# Substitutions in a minibinder against chorismate mutase

The target was chorismate mutase from Atopobiaceae.

Target sequence: MTNQLELLRQEIDSIDAQIFDLFEQRLTVAKQIGAYKKEHELSVLDSSRENHKRDQVKVSVSNELEPYALELLEVLMKAAKAVQETSDEL

Starting binder sequence: SSSLSREEYKRGLREALARSLQSFTEGMADRMRRSGWSPRATRLVKQELEDFAARMLAALDRALAQG

Structure prediction before any mutation:
């Protein structure tokens, strides 16, 4: 017999799996962007793009969730920059 | 007894969050290794996730101290 708490836990596990997959996909794209930037001698850092992403978060979530969404965005951007800096390592 | 139960609840919540953040961090590092990411890329991303985990636990500690 499956109870309501068990069903909710299974739903969270499914969501967690999707988050892992999307995070890795984002890193893969970031590494490709890093390779492109290196090939075309472009800078890794783009403050204006990063600020735009912060503004998008602020209008995309409730005020209650905004601090958490901004922290999530920050770790996503830092991880993306880290892998971009390794774009010349295969 | 109720103050002990509240303190046990707060400690349990913090421990559960810490375990979840560590599990996510190690899980992502393992996925990166299996996908062929370099040891340097894996280490750098793992460090960013560890820094994120520390900030989330600090935010939880502040919230628990207020309530």
């Amino acid at each position: 017999m499956t109870n309501q708490l068990e069903l909710l836990r299974q739903e969270i596990d499914s969501i967690d799996a999707q988050i892992f997959d999307l995070f890795e996909q984002r890193l893969t794209v970031a590494k490709q962007i890093g390779a492109y930037k290196k090939e075309h001698e472009l800078s890794v850092l783009d403050s204006s793009r990063e600020n735009h992403k912060r503004d998008q978060v602020k209008v995309s979530v409730s005020n209650e969730l905004e601090p958490y969404a901004l922290e999530l965005l920050e770790v996503l951007m830092k991880a993306a920059k880290a892998v971009q800096e390794t774009s010349d390592e295969l | 007894s109720s103050s002990l139960s509240r303190e046990e609840y707060k400690r349990g919540l913090r421990e559960a969050l810490a375990r979840s953040l560590q599990s996510f961090t190690e899980g992502m590092a393992d996925r990166m290794r299996r996908s062929g990411w370099s040891p340097r890329a894996t280490r750098l991303v793992k460090q960013e996730l560890e820094d994120f985990a520390a900030r989330m636990l600090a935010a939880l500690d502040r919230a628990l101290a207020q309530g």

All structures and binding outcomes described here were predicted computationally, and none was measured in an experiment.

## 1. p.Val45Ala

Val45, in the binder's second helix, rested against target Phe23, Leu27 and Ala79. With alanine, predicted binding was far weaker, and the starting design remained the parent sequence. The variant could not be placed reliably on the target, probably because alanine left a hydrophobic patch underfilled.

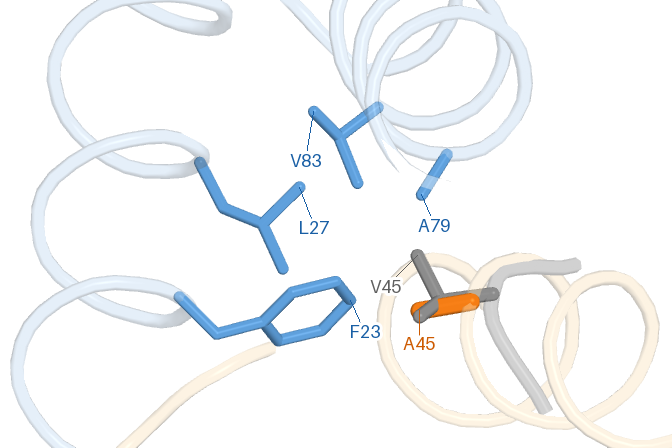
Binder p.Val45Ala, with the old side chain gray, the new one orange, and target Phe23, Leu27, Ala79 and Val83 blue. Here and below, any dashes link polar atoms that lie close in one sampled model; the description keeps to bonds found in a majority of the models.

## 2. p.Arg40Lys + p.Arg55Leu

In the second helix, binder Arg40 touched target Thr86 and paired with Glu89, while binder Arg55 formed a salt bridge with target Glu71 near the like-charged Lys78. The variant came out far behind in the prediction and was dropped. No dependable complex emerged. Losing the Glu71 bridge may have mattered, but the substitutions were not separated.

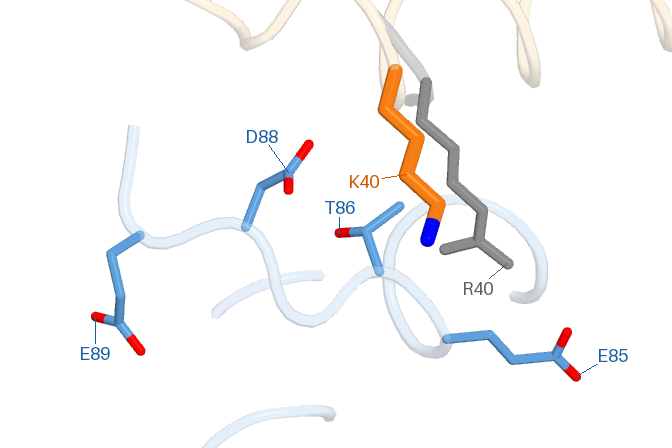
Binder p.Arg40Lys with target Glu85, Thr86, Asp88 and Glu89.

## 3. p.Glu48Pro

Binder Glu48, within the second helix, lay against target Lys78. Proline reduced predicted binding and was not kept. It touched target Lys78 and Ala79, but lacks a backbone amide hydrogen and may have strained the helix.

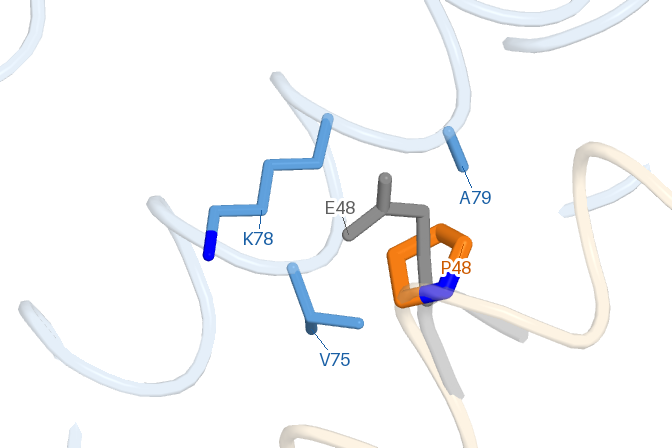
Binder p.Glu48Pro with target Val75, Lys78 and Ala79.

## 4. p.Arg31Phe

Arg31, in the binder's first helix, contacted target Phe20 and formed salt bridges with Asp21 and Glu24. The substitution was predicted to be very harmful and was rejected. Phenylalanine touched only target Glu24, presumably leaving the acidic pair without a compensating charge.

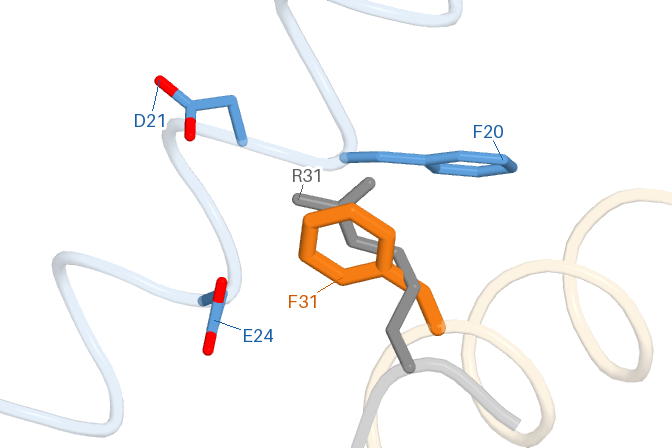
Binder p.Arg31Phe with target Phe20, Asp21 and Glu24.

## 5. p.Phe24Glu

Binder Phe24, in the first helix, sat against target Ile19 and Phe20. Predicted binding was weaker with glutamate, so the parent sequence stood. Only the Phe20 contact survived, and a carboxylate probably suited this nonpolar surface poorly.

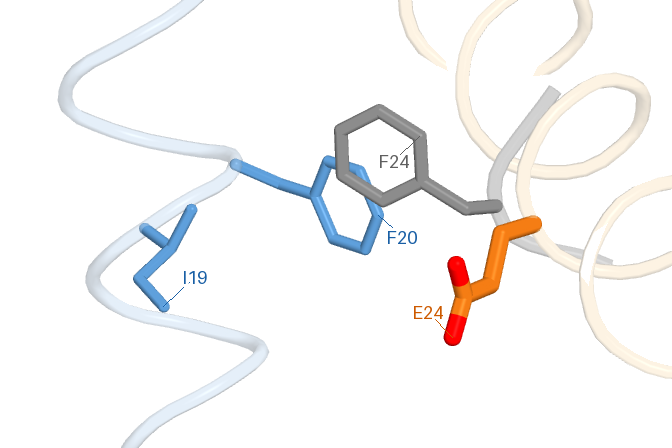
Binder p.Phe24Glu with target Ile19 and Phe20.

## 6. p.Gln22Glu

Gln22, in the binder's first helix, made no lasting contact with the target. Predicted binding was essentially unchanged, and the substitution was not adopted. Glutamate also stayed off the interface, which likely explained the tolerance despite small contact shifts elsewhere.

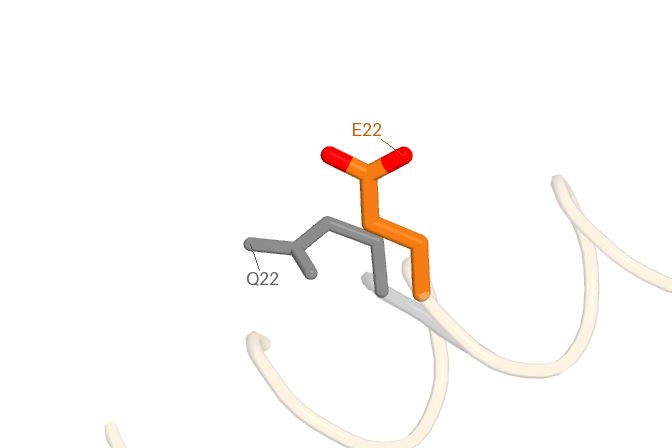
Binder p.Gln22Glu, with no target residue near enough to draw.

## 7. p.Glu48Leu

This round returned to binder Glu48, the neighbor of target Lys78. The leucine variant was inferior by the score and was discarded. Leucine reached target Lys78 and Ala79, but binder Val45 lost target Leu27 and Ala79, and binder Leu49 lost target Phe23. The local gain apparently came at the expense of central packing.

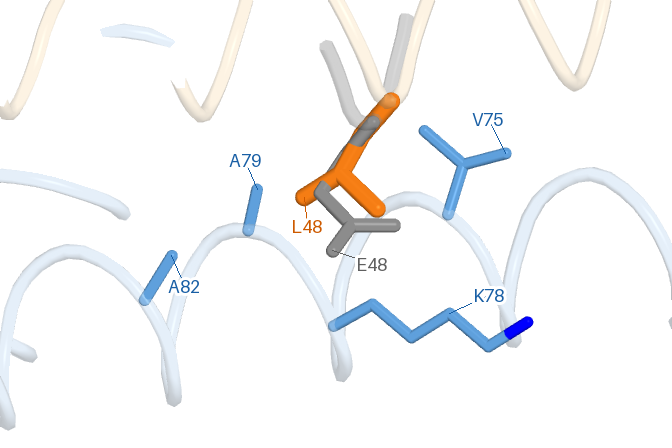
Binder p.Glu48Leu with target Val75, Lys78, Ala79 and Ala82.

## 8. p.Leu4Ser + p.Met56Gln

Binder Leu4, in a loop, had no consistent partner on the target, while binder Met56, in the second helix, touched target Glu71. Together the substitutions were predicted to be harmless, but were not retained. Gln56 only grazed Glu71, suggesting that the methionine contact had contributed little.

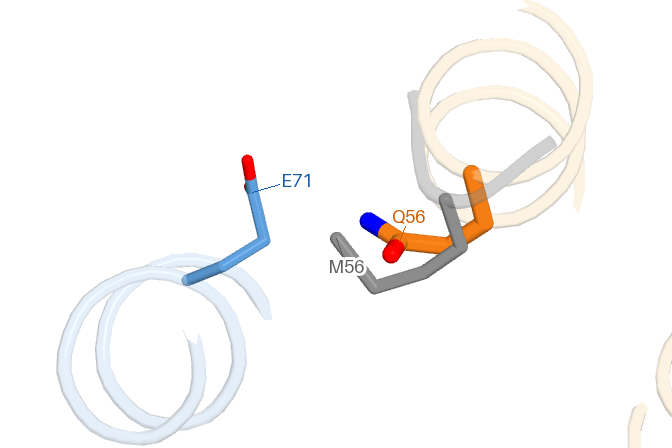
Binder p.Met56Gln with target Glu71.

## 9. p.Leu13Ala + p.Gly27Thr

Neither Leu13 nor Gly27, both in the binder's first helix, regularly touched the target. Predicted binding was improved, and the variant became the parent sequence. Binder Thr27 now met target Phe20, Ala13 stayed out of contact, and binder Leu44 lost target Ala82. Covering more of the aromatic ring, or replacing a flexible helical glycine, may have helped, although neither substitution was tested alone.

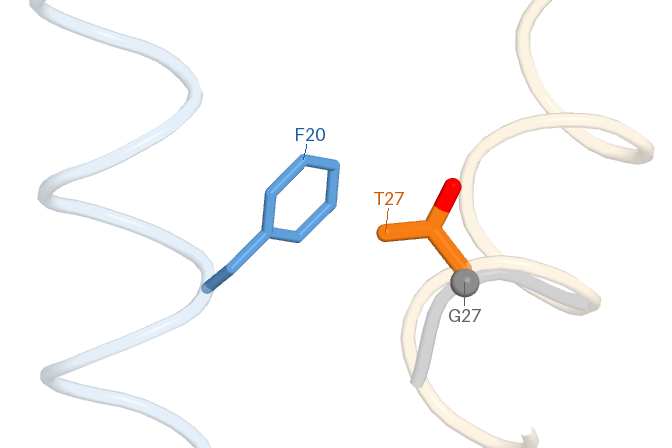
Binder p.Gly27Thr with target Phe20.

## 10. p.Phe24Met + p.Arg31Phe

Binder Phe24 covered target Ile19 and Phe20, and binder Arg31 engaged target Phe20, Asp21 and Glu24. Predicted binding was greatly reduced, and the pair was rejected. No binding arrangement could be trusted. Since p.Arg31Phe alone had been very damaging in round 4, the result said little about methionine.

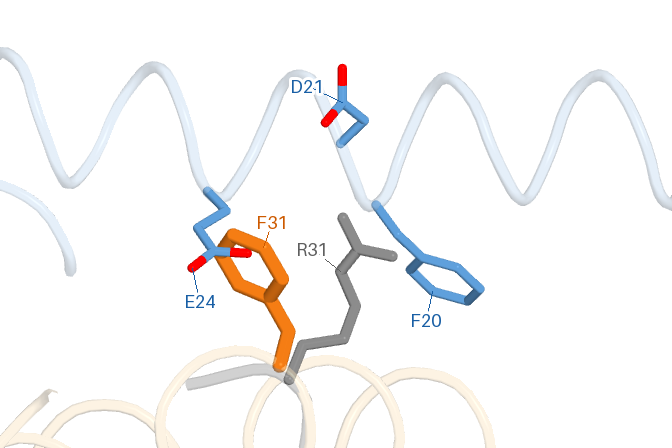
Binder p.Arg31Phe, overlaid on the earlier design's pose, with target Phe20, Asp21 and Glu24.

## 11. p.Arg40Ser

Binder Arg40 lay against target Thr86 and formed a salt bridge with Glu89. Serine left predicted binding about the same and was not carried forward. It scarcely reached Thr86, while binder Leu44 regained target Ala82. The Glu89 bridge thus seemed dispensable, pointing indirectly to p.Arg55Leu as the larger problem in round 2.

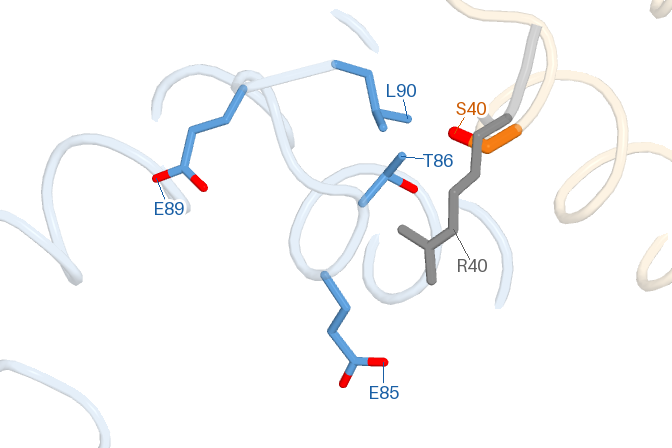
Binder p.Arg40Ser with target Glu85, Thr86, Glu89 and Leu90.

## 12. p.Arg31Thr + p.Phe52Leu

Binder Arg31 paired with target Asp21 and Glu24, while binder Phe52, in the second helix, leaned on target Glu71 and Val75. By the score, the variant was far inferior, and it was dropped. Its position on the target was uncertain. Removing the arginine's charge might have sufficed, so the effect of the smaller side chain at 52 remained unresolved.

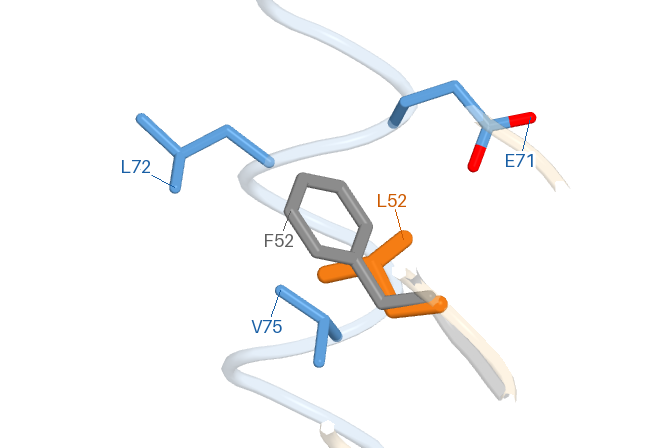
Binder p.Phe52Leu, overlaid on the earlier design's pose, with target Glu71, Leu72 and Val75.

## 13. p.Ser35His

Ser35, late in the binder's first helix, formed a hydrogen bond with target Glu24. Histidine came out ahead in the prediction and entered the parent sequence. It kept the bond and added packing against Glu24, as did binder Trp37. The polar ring probably enclosed the glutamate more fully while still satisfying its carboxylate.

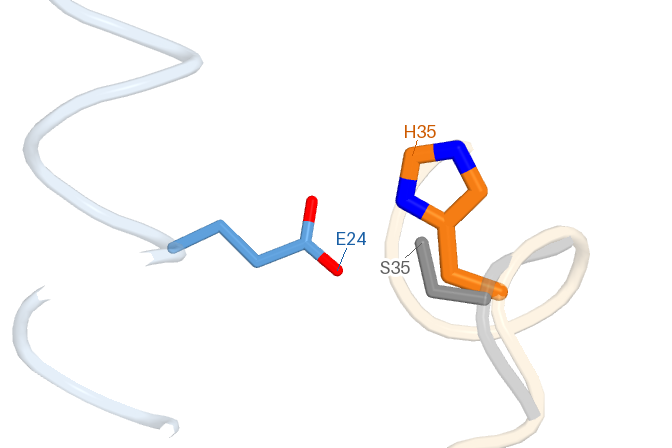
Binder p.Ser35His with target Glu24.

## 14. p.Glu48Asp

Binder Glu48 still ran alongside target Lys78. Shortening it to aspartate was predicted to be harmful, and glutamate stayed. Asp48 kept the contact and even formed a salt bridge with Lys78, so the contacts did not explain the loss. Aspartate's lower helix propensity was one possible cause.

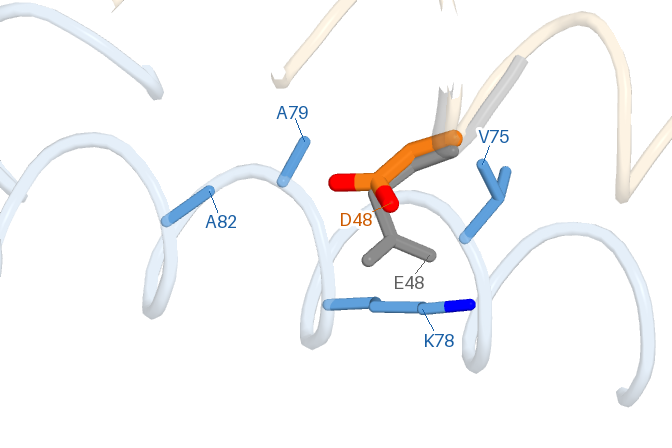
Binder p.Glu48Asp with target Val75, Lys78, Ala79 and Ala82.

## 15. p.Ala59Leu

Ala59, late in the binder's second helix, only brushed target Tyr68. Predicted binding was stronger with leucine, which joined the parent sequence. Leu59 settled against target Pro67 and Tyr68, and binder Phe24 gained target Phe23. The longer side chain likely buried nonpolar surface that alanine had left exposed.

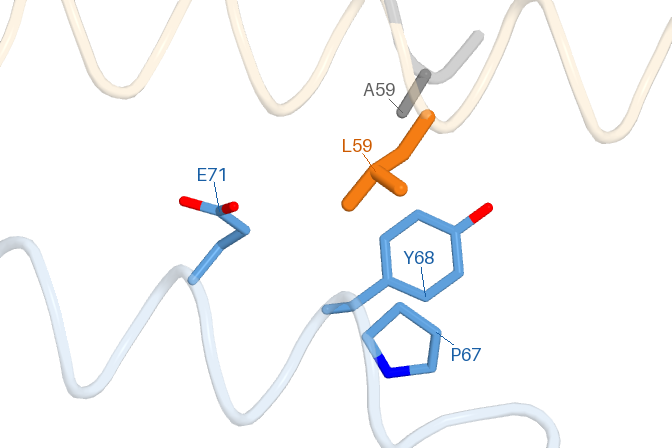
Binder p.Ala59Leu with target Pro67, Tyr68 and Glu71.

## 16. p.His35Phe

Binder His35 lay against target Glu24 and hydrogen-bonded to it. Phenylalanine came out behind in the prediction, so histidine was retained. The new ring touched Glu24 without a hydrogen bond. Binder Trp37 lost its own bond and packing to that residue, and binder Arg31 its packing, although binder Ser38 gained a hydrogen bond to target Glu89. Position 35 appeared to need polarity more than bulk.

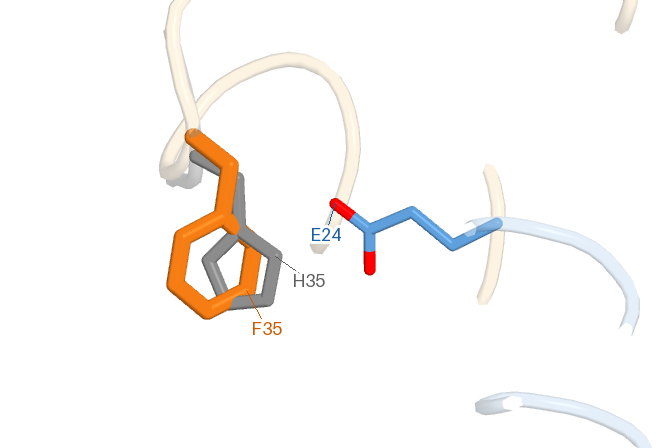
Binder p.His35Phe with target Glu24.

## 17. p.Arg6Pro + p.Ser23Thr

Arg6 and Ser23, in the binder's first helix, both lacked persistent target contacts. The pair was predicted to be neutral, and the parent sequence was kept. Neither new residue engaged the target, and proline was perhaps tolerated because it fell near the start of the helix.

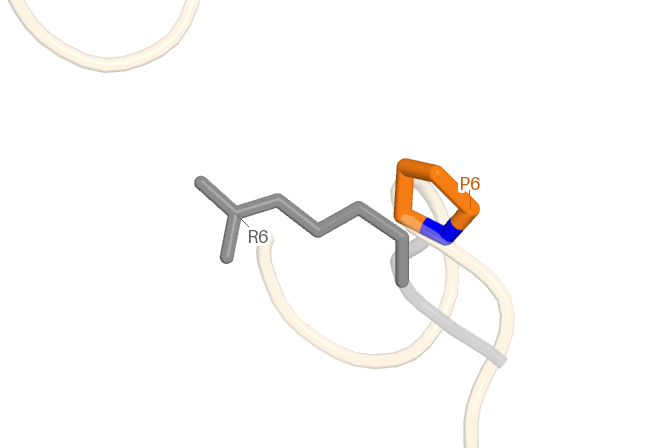
Binder p.Arg6Pro, with no target residue near enough to draw.

## Final design and target preferences

The best design, from round 15, carried p.Leu13Ala + p.Gly27Thr + p.Ser35His + p.Ala59Leu. Its predicted binding was far stronger than that of the starting binder, and its interface was modelled with confidence.

Final binder sequence: SSSLSREEYKRGAREALARSLQSFTETMADRMRRHGWSPRATRLVKQELEDFAARMLALLDRALAQG

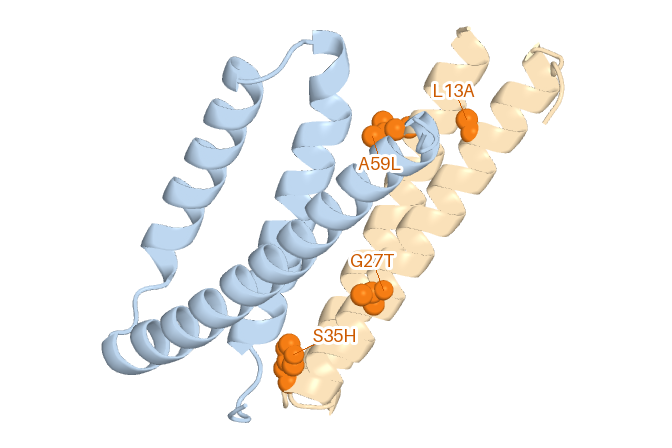
The final complex, with the target pale blue, the binder pale orange, and side chains that differ from the start as orange spheres.

The predictions favored two helices presenting a broad hydrophobic face. Binder Phe24, Thr27 and Met28 gathered around target Phe20, and binder Val45 fitted against target Phe23, Leu27 and Ala79. Binder Met32, Trp37, Leu49 and Phe52 extended this face, though none was tested alone. Leucine at binder position 59 carried it onward to target Pro67 and Tyr68.

Around that face, the predictions favored polar partners for the target's acidic residues: arginine at binder position 31 for target Asp21 and Glu24, a hydrogen-bonding ring at 35 for Glu24 and, less certainly, arginine at 55 for Glu71. At binder position 48, glutamate was preferred to proline, leucine and aspartate.

The changes predicted to be worth avoiding in the binder were shrinking Val45, placing an acid at 24, and putting nonpolar rings at 31 or 35. Serine at 40, glutamine at 56 and the substitutions tried away from the interface were tolerated. An extra contact, even a salt bridge, did not by itself ensure stronger predicted binding.